Designing a minibinder against a DUF2846 domain-containing protein

The target is a DUF2846 domain-containing protein from Gammaproteobacteria, and the sequence used may be a single domain of it. The binder is a 77-residue minibinder with three helices.

Target sequence: MKIIAILLFPLFLTGCYTQTSVKEMIKDTENYQTPYLTSADKGLIYVVRPSSLYGIFKYNVFLDGQSDANQIGYTRGNQYIYFYVEPGQHTVTSTAENTSNVTFDIKAGETQYLIQDASFGFLFGRNSLDKLNPVEGKYYIKHTKLGTLNQASPQ

Starting binder: DDDESEAERARRFREFFRRHERQFARDGSAFEQTPEAQAIRAEFLANLPEDDEDELEAHTARTLERMAELRERLEAQ

This is the structural model for those sequences.
Amino acid sequence: MKIIAILLFPLFLTGCYTQTSVKEMIKDTENYQTPYLTSADKGLIYVVRPSSLYGIFKYNVFLDGQSDANQIGYTRGNQYIYFYVEPGQHTVTSTAENTSNVTFDIKAGETQYLIQDASFGFLFGRNSLDKLNPVEGKYYIKHTKLGTLNQASPQ
Amino acid sequence: DDDESEAERARRFREFFRRHERQFARDGSAFEQTPEAQAIRAEFLANLPEDDEDELEAHTARTLERMAELRERLEAQ
């Protein structure tokens, strides 16, 4: 018998009812250009953290490995970062109390948006990292601020 | 429904936490469930610096170090 999980799920979504509909996102962003141009020979990746939950804490972002040399930068709540990559397969990693990653192919001239979210954890929260459609991507980038990019990023 | 006050948002958050607190407790690792780890967590949360990013980073780093040391001691038992 699994009745309780169904009931709790709708209530949780209602508790977050400040979310904006896709139709509203399209209208809100109709005259908005994301701040960084597509590249003729590279892919463009955004990582956006639109939630304020645990927002005072840094969540680090890495490309194609987790060494210091692979760190692109970090976000706090309501921040995004961006970076250009060679066409091909890449893995982006996000760290908080846990580690999350996403692997995907990207073509020259393509933009991929990733959403970095926070959930309850033991100290400074747990994270998730997922692909984000362009409509939501544009909307969240518009409503956040630039986070911290490492100066010497190899990418 | 969209004009929720700060007090109403806080109440809704507390209600959400209360409903799920057994799940949160069960989903913690064996280490996180220990009284020692819970005490360090409580101290961390009670002493969060306000409006000072450098102090917050130092506080977080010290707490992570304490957690790592505790974990090592408990695993040696």

The site is built mostly from loops and is rich in aromatic side chains. One stretch of the target presents L53, Y54, I56 and F57, and another runs from F120 through G121, F122 and L123 to F124. Alongside these hydrophobic residues lie the target's charged K58, R76 and E97. The starting binder meets this surface with all three helices and with residues in its connecting loops.

Every structure and outcome here is computed, and no affinity has been measured. Each trial changes the best design so far, the parent, and is compared with it. Changes always refer to binder residues.

Trial 1. D2T and L48Q are made together. Binder D2, at the N-terminus, has no lasting contact with the target, while L48, in the loop after helix 2, rests against target F57. The variant underperforms in silico, and the starting design remains the parent. No reliable binding pose emerges. Putting a polar amide beside a phenyl ring may be the cost, but the two changes cannot be separated.

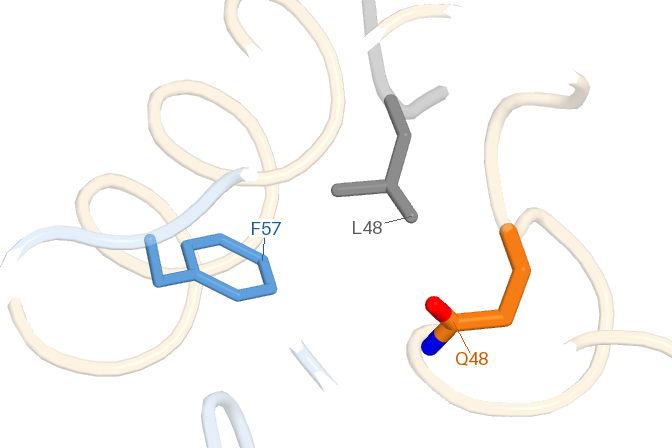
L48Q beside target F57, with the old side chain in gray, the new one in orange and target residues in blue. Each close-up shows one of several predicted models, with close polar atoms joined by dashes; the text goes by what most predictions agree on, which may be fewer bonds.

Trial 2. A10F enlarges a helix 1 residue that makes no consistent contact with the target. Predicted affinity rises, and A10F is carried forward. The new ring lies against target I56, probably covering hydrophobic surface that a methyl group could not reach. Other contacts shift too: binder E6 forms a salt bridge with target R76, binder R9 comes near that same positive charge, and binder L48 leaves target F57.

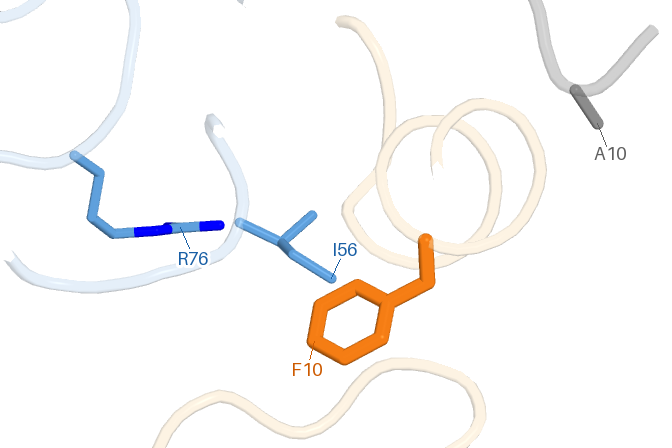
A10F with target I56 and R76.

Trial 3. E32Q is combined with L64P. Binder E32, in the loop after helix 1, lies against target F122 and near the like-charged target E97, while binder L64 in helix 3 contacts target F124. The pair is predicted to be strongly deleterious and is dropped. The complex cannot be modelled with confidence. Proline lacks the backbone NH that a helix needs and could distort helix 3, although this trial cannot assign the loss to either change.

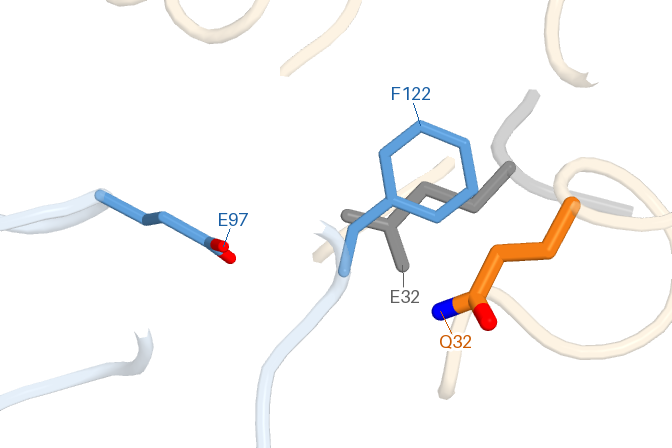
E32Q with target E97 and F122.

Trial 4. H20L replaces a helix 1 histidine that only grazes target F120. The variant is expected to be a weaker binder, so the parent stays. Leucine does make fuller contact with F120, and binder F17 picks up target Y54. These contacts do not explain the loss, and they show that more hydrophobic contact need not improve a prediction.

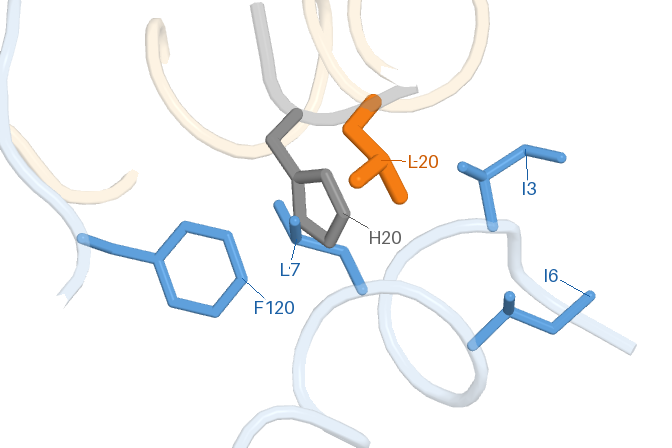
H20L with target F120, I3, I6 and L7.

Trial 5. H20T and F24Q change successive turns of helix 1, where the histidine brushes target F120 and the phenylalanine sits against it. The variant outperforms the parent in silico, and both changes are kept. Binder T20 now rests on target F120, Q24 on target F122, and F17 on target L123. Smaller, more polar side chains may let helix 1 settle better against this aromatic loop, but neither change can be credited alone.

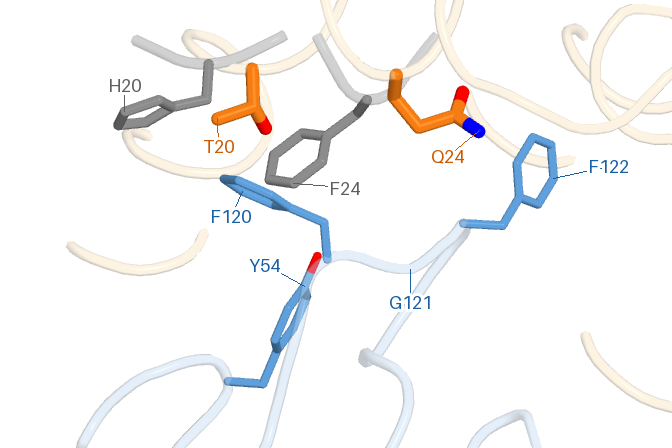
F24Q and H20T with target Y54, F120, G121 and F122.

Trial 6. F17L and Q24E are both in helix 1, where F17 contacts target L123 and Q24 contacts target F122. Predicted affinity falls sharply, and neither change is retained. Binder L17 loses L123 and only skims target Y54. Binder E24 hydrogen-bonds to Y54 and lies against target F120 instead of F122, while binder F16 loses Y54. The new hydrogen bond does not seem to repay the rearranged packing, whether the smaller residue or the added charge is responsible.

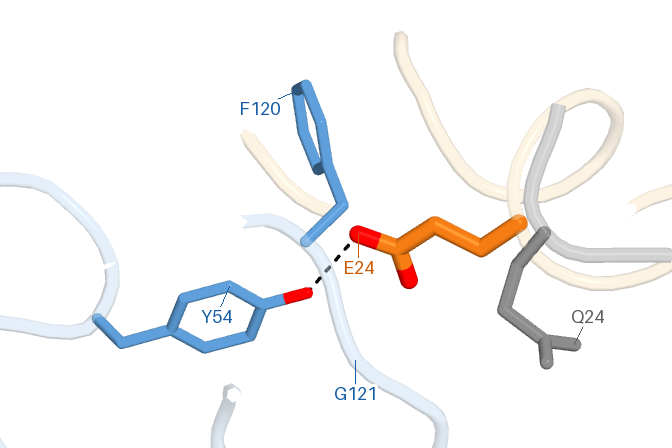
Q24E with target Y54, F120 and G121.

Trial 7. Q38M is paired with E53L. Binder Q38 in helix 2 makes glancing contact with target F122, and binder E53 in helix 3 lies along target R76 and forms a salt bridge with it. The combination is predicted to be neutral, and the parent is unchanged. Binder M38 sits against target F122, while binder L53 contacts target I56 and R76. Either the salt bridge is worth little or the added nonpolar contact makes up for it.

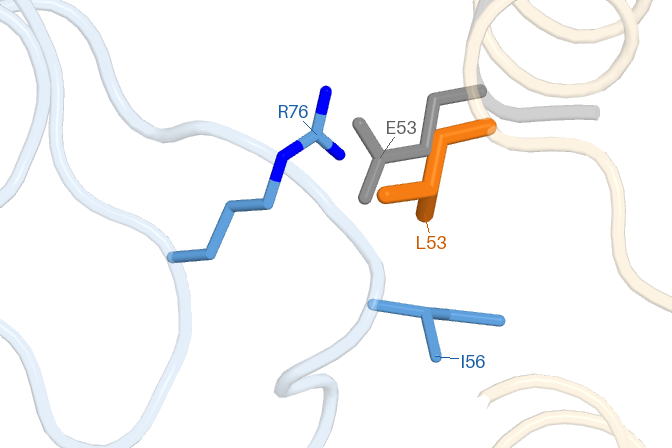
E53L with target I56 and R76.

Trial 8. F13M alters a helix 1 ring that nestles among target Y54, I56 and F57. The change is predicted to be deleterious and is set aside. Methionine keeps I56 and F57 but loses Y54. Binder F17 gains target Y54 and F57, and binder F44 gains target F124, yet these do not compensate. A broad, rigid ring probably fills this spot better than a flexible chain.

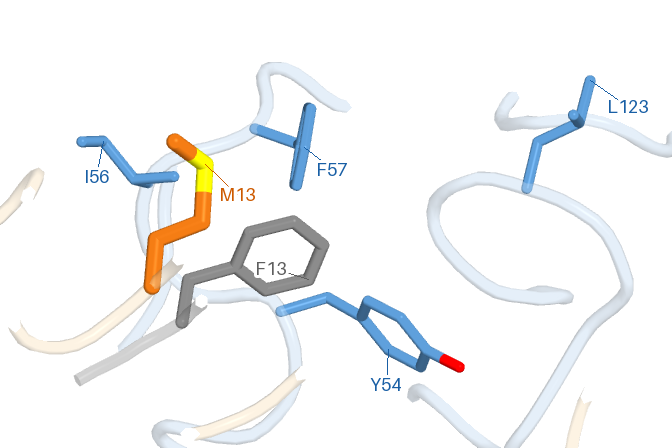
F13M with target Y54, I56, F57 and L123.

Trial 9. F44L shrinks a helix 2 residue that touches target F57 and L123, bridging the two hydrophobic stretches. The variant is expected to be a much weaker binder and goes no further. Leucine holds L123 and gains target F124, but loses F57. The likely lesson is that this position needs the reach and flat face of a ring to engage both stretches.

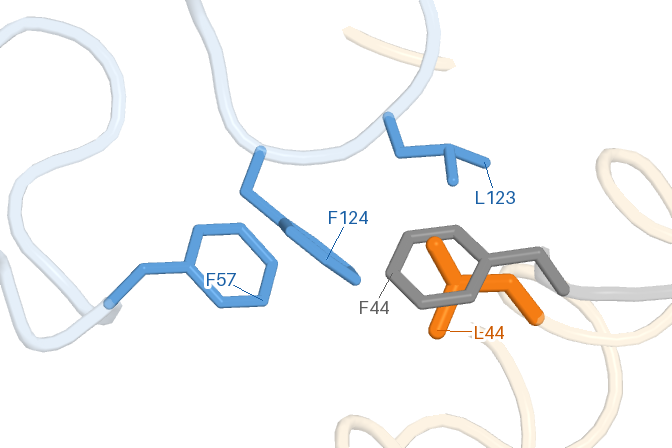
F44L with target F57, L123 and F124.

Trial 10. F10L comes with A37W. Binder F10 covers target I56, and binder A37 in helix 2 lies just within reach of target F122. The variant underperforms badly in silico and is discarded. With no dependable pose, the cause is uncertain: tryptophan may crowd the F122 loop, leucine may cover I56 less well, or both.

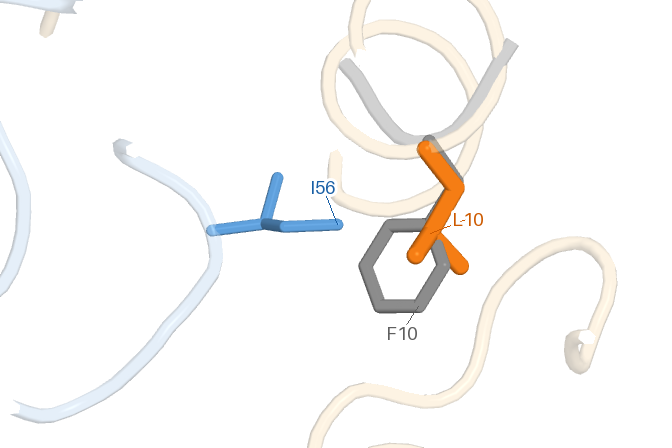
F10L with target I56.

Trial 11. E32M removes the charge from the loop glutamate that touches target F122 and sits near target E97. Predicted affinity falls steeply, so the parent keeps E32. Methionine still contacts F122, and the like-charge pairing is gone, but binder F17 loses target L123. The local contacts would have suggested a gain, so the glutamate may matter indirectly, perhaps by shaping its loop.

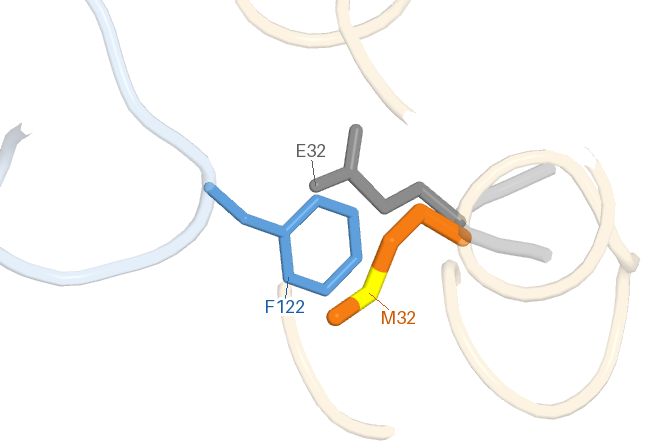
E32M with target F122.

Trial 12. Q38R places a positive charge on helix 2, where the glutamine lightly touches target F122. Predicted affinity is essentially unchanged, and the change is not adopted. Arginine makes the same marginal contact. Together with trial 7, this suggests that position 38 is a tolerant spot at the rim of the interface.

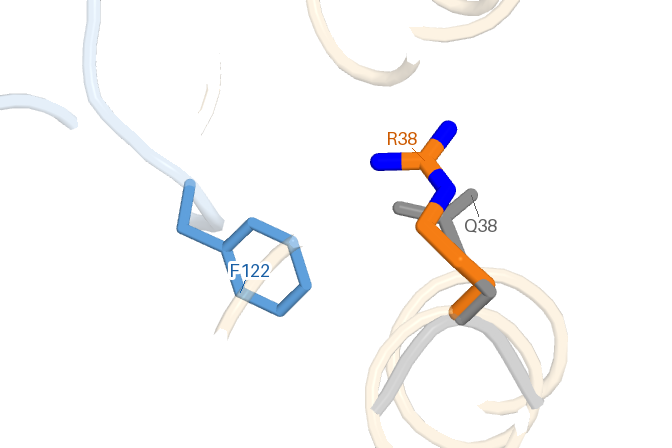
Q38R with target F122.

Trial 13. R41K swaps one basic residue for another in helix 2. Binder R41 hydrogen-bonds to the backbone of target F122 and lies against F122 and L123. The change is predicted to be highly deleterious, and the parent stands. Lysine keeps all of these contacts, and binder M67 gains target L123, so the contacts alone do not account for the result. Arginine's flat guanidinium group may offer stacking and hydrogen-bond geometry that an amine cannot match.

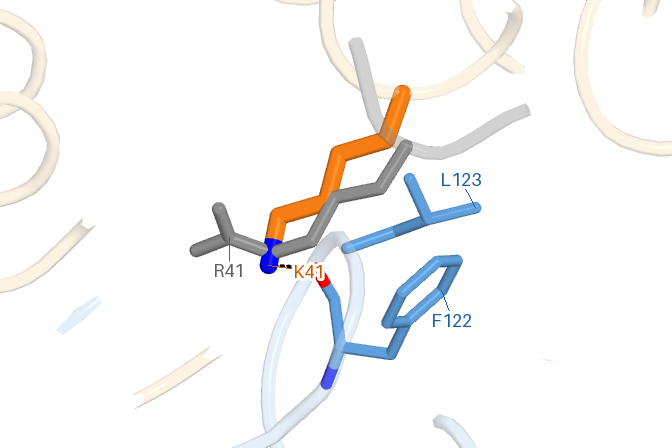
R41K with target F122 and L123.

Trial 14. R41Y puts an aromatic ring in place of that arginine, with its backbone hydrogen bond and its contacts to target F122 and L123. This variant is expected to bind far more weakly and is rejected. Its position on the target is left uncertain. Since neither a positive charge nor a flat ring substitutes, the site seems to need arginine's combination of length, planarity and hydrogen-bond donors.

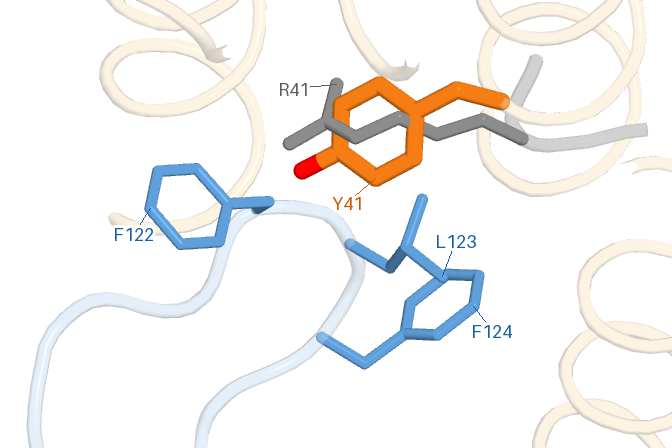
R41Y with target F122, L123 and F124.

Trial 15. E32L sets a branched hydrophobic side chain where the glutamate meets target F122, close to target E97. It underperforms by a wide margin in silico and is not kept. As with methionine, the F122 contact survives while binder F17 loses target L123. The repeated pattern suggests that a change in this loop is felt along helix 1.

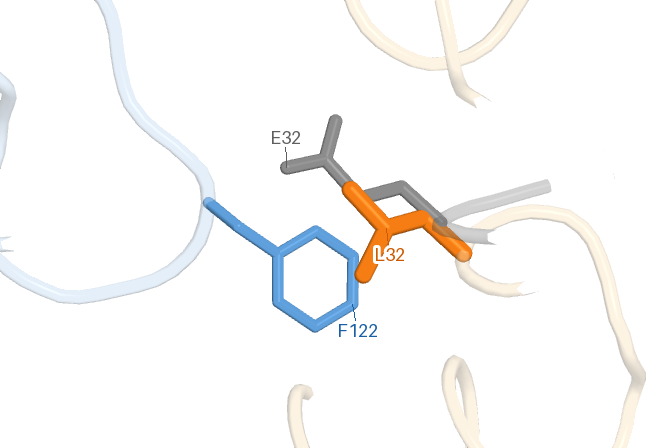
E32L with target F122.

Trial 16. T20M lengthens the helix 1 residue that rests on target F120. There is a large fall in predicted affinity, and threonine stays. Methionine still touches F120, but binder F16 loses target Y54 and binder F17 loses target L123. A longer side chain may push helix 1 out of place, which would also fit the result with leucine in trial 4.

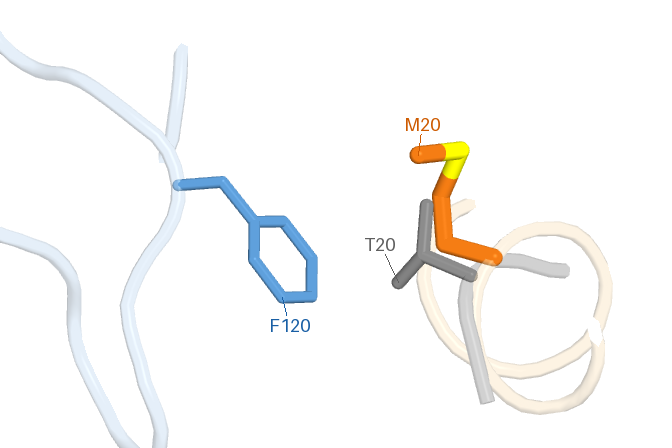
T20M with target F120.

Trial 17. E32Q, now alone, neutralizes the glutamate beside target F122 and E97 while preserving its shape. The variant is expected to be a much weaker binder, leaving the parent in place. Glutamine keeps F122, and binder R9 gains a hydrogen bond to the backbone of target G77, but binder F16 and F17 lose target Y54 and L123, respectively. Methionine, leucine and glutamine all remove the carboxylate, so that group appears to matter, though the contacts do not show why. The loss in trial 3 therefore cannot be pinned on proline alone.

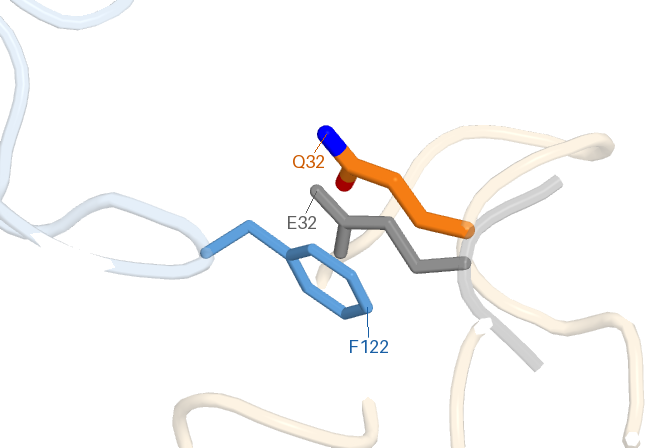
E32Q with target F122.

Trial 18. F16D introduces a short acid into helix 1, where the ring spans target L53, Y54 and F120. The change is predicted to be deleterious and is abandoned. Aspartate retains only L53. Elsewhere, binder L48 and T60 gain target F57, binder F44 gains target F124, and binder E32 moves away from target E97. Losing the aromatic contacts and placing a charge against a hydrophobic surface probably outweighs these adjustments.

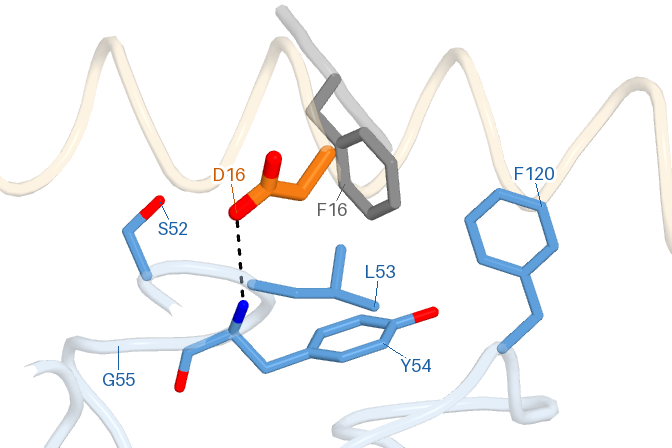
F16D with target S52, L53, Y54, G55 and F120.

Trial 19. L64W enlarges the helix 3 residue that contacts target F124. The change is predicted to be beneficial and is carried forward. Tryptophan keeps F124 and extends to target L123 and E97. Its broad indole ring likely covers surface that leucine left open, while remaining compatible with a helix.

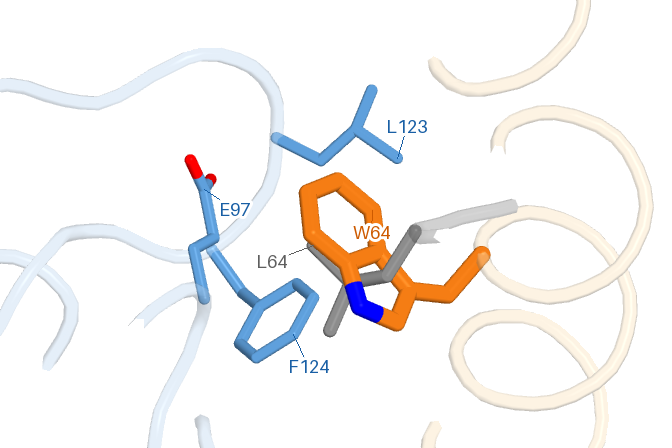
L64W with target E97, L123 and F124.

The best design overall is the product of trial 19, carrying A10F, H20T, F24Q and L64W. It far outperforms the starting design in silico, and its interface is predicted with confidence.

Final binder: DDDESEAERFRRFREFFRRTERQQARDGSAFEQTPEAQAIRAEFLANLPEDDEDELEAHTARTWERMAELRERLEAQ

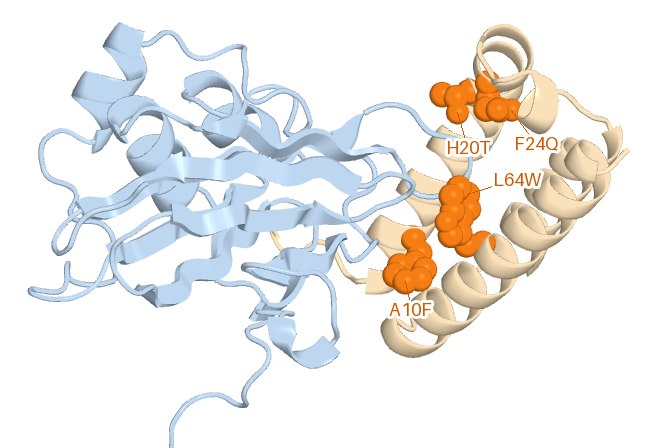
The whole final complex, with the target in pale blue, the binder in pale orange and the side chains that differ from the start as orange spheres.

For this target, the predictions favor aromatic side chains spread across both hydrophobic stretches. Binder F10 covers target I56, F13 fits among target Y54, I56 and F57, and F16 spans target L53, Y54 and F120. Binder F44 joins target F57 to L123, and W64 covers target L123 and F124. Binder F17 also meets target L123, a contact missing from several designs predicted to be weaker, though that residue was never changed alone.

Around target F120 and F122, the predictions favor particular polar residues: a compact threonine at binder position 20, paired with glutamine at 24, glutamate at 32 despite the nearby target E97, and arginine at 41 to meet the F122 backbone. Binder position 38 appears permissive. Salt bridges from binder D1, E53 and E57 reach target K145, R76 and K58, respectively, but only E53 was varied, and its loss was tolerated alongside Q38M.

The predictions argue against shrinking the central rings, adding hydrophobic bulk at position 20, and replacing E32 or R41, even with their closest chemical relatives. Proline in helix 3 and tryptophan at position 37 also deserve caution, although each was tried only with a second change.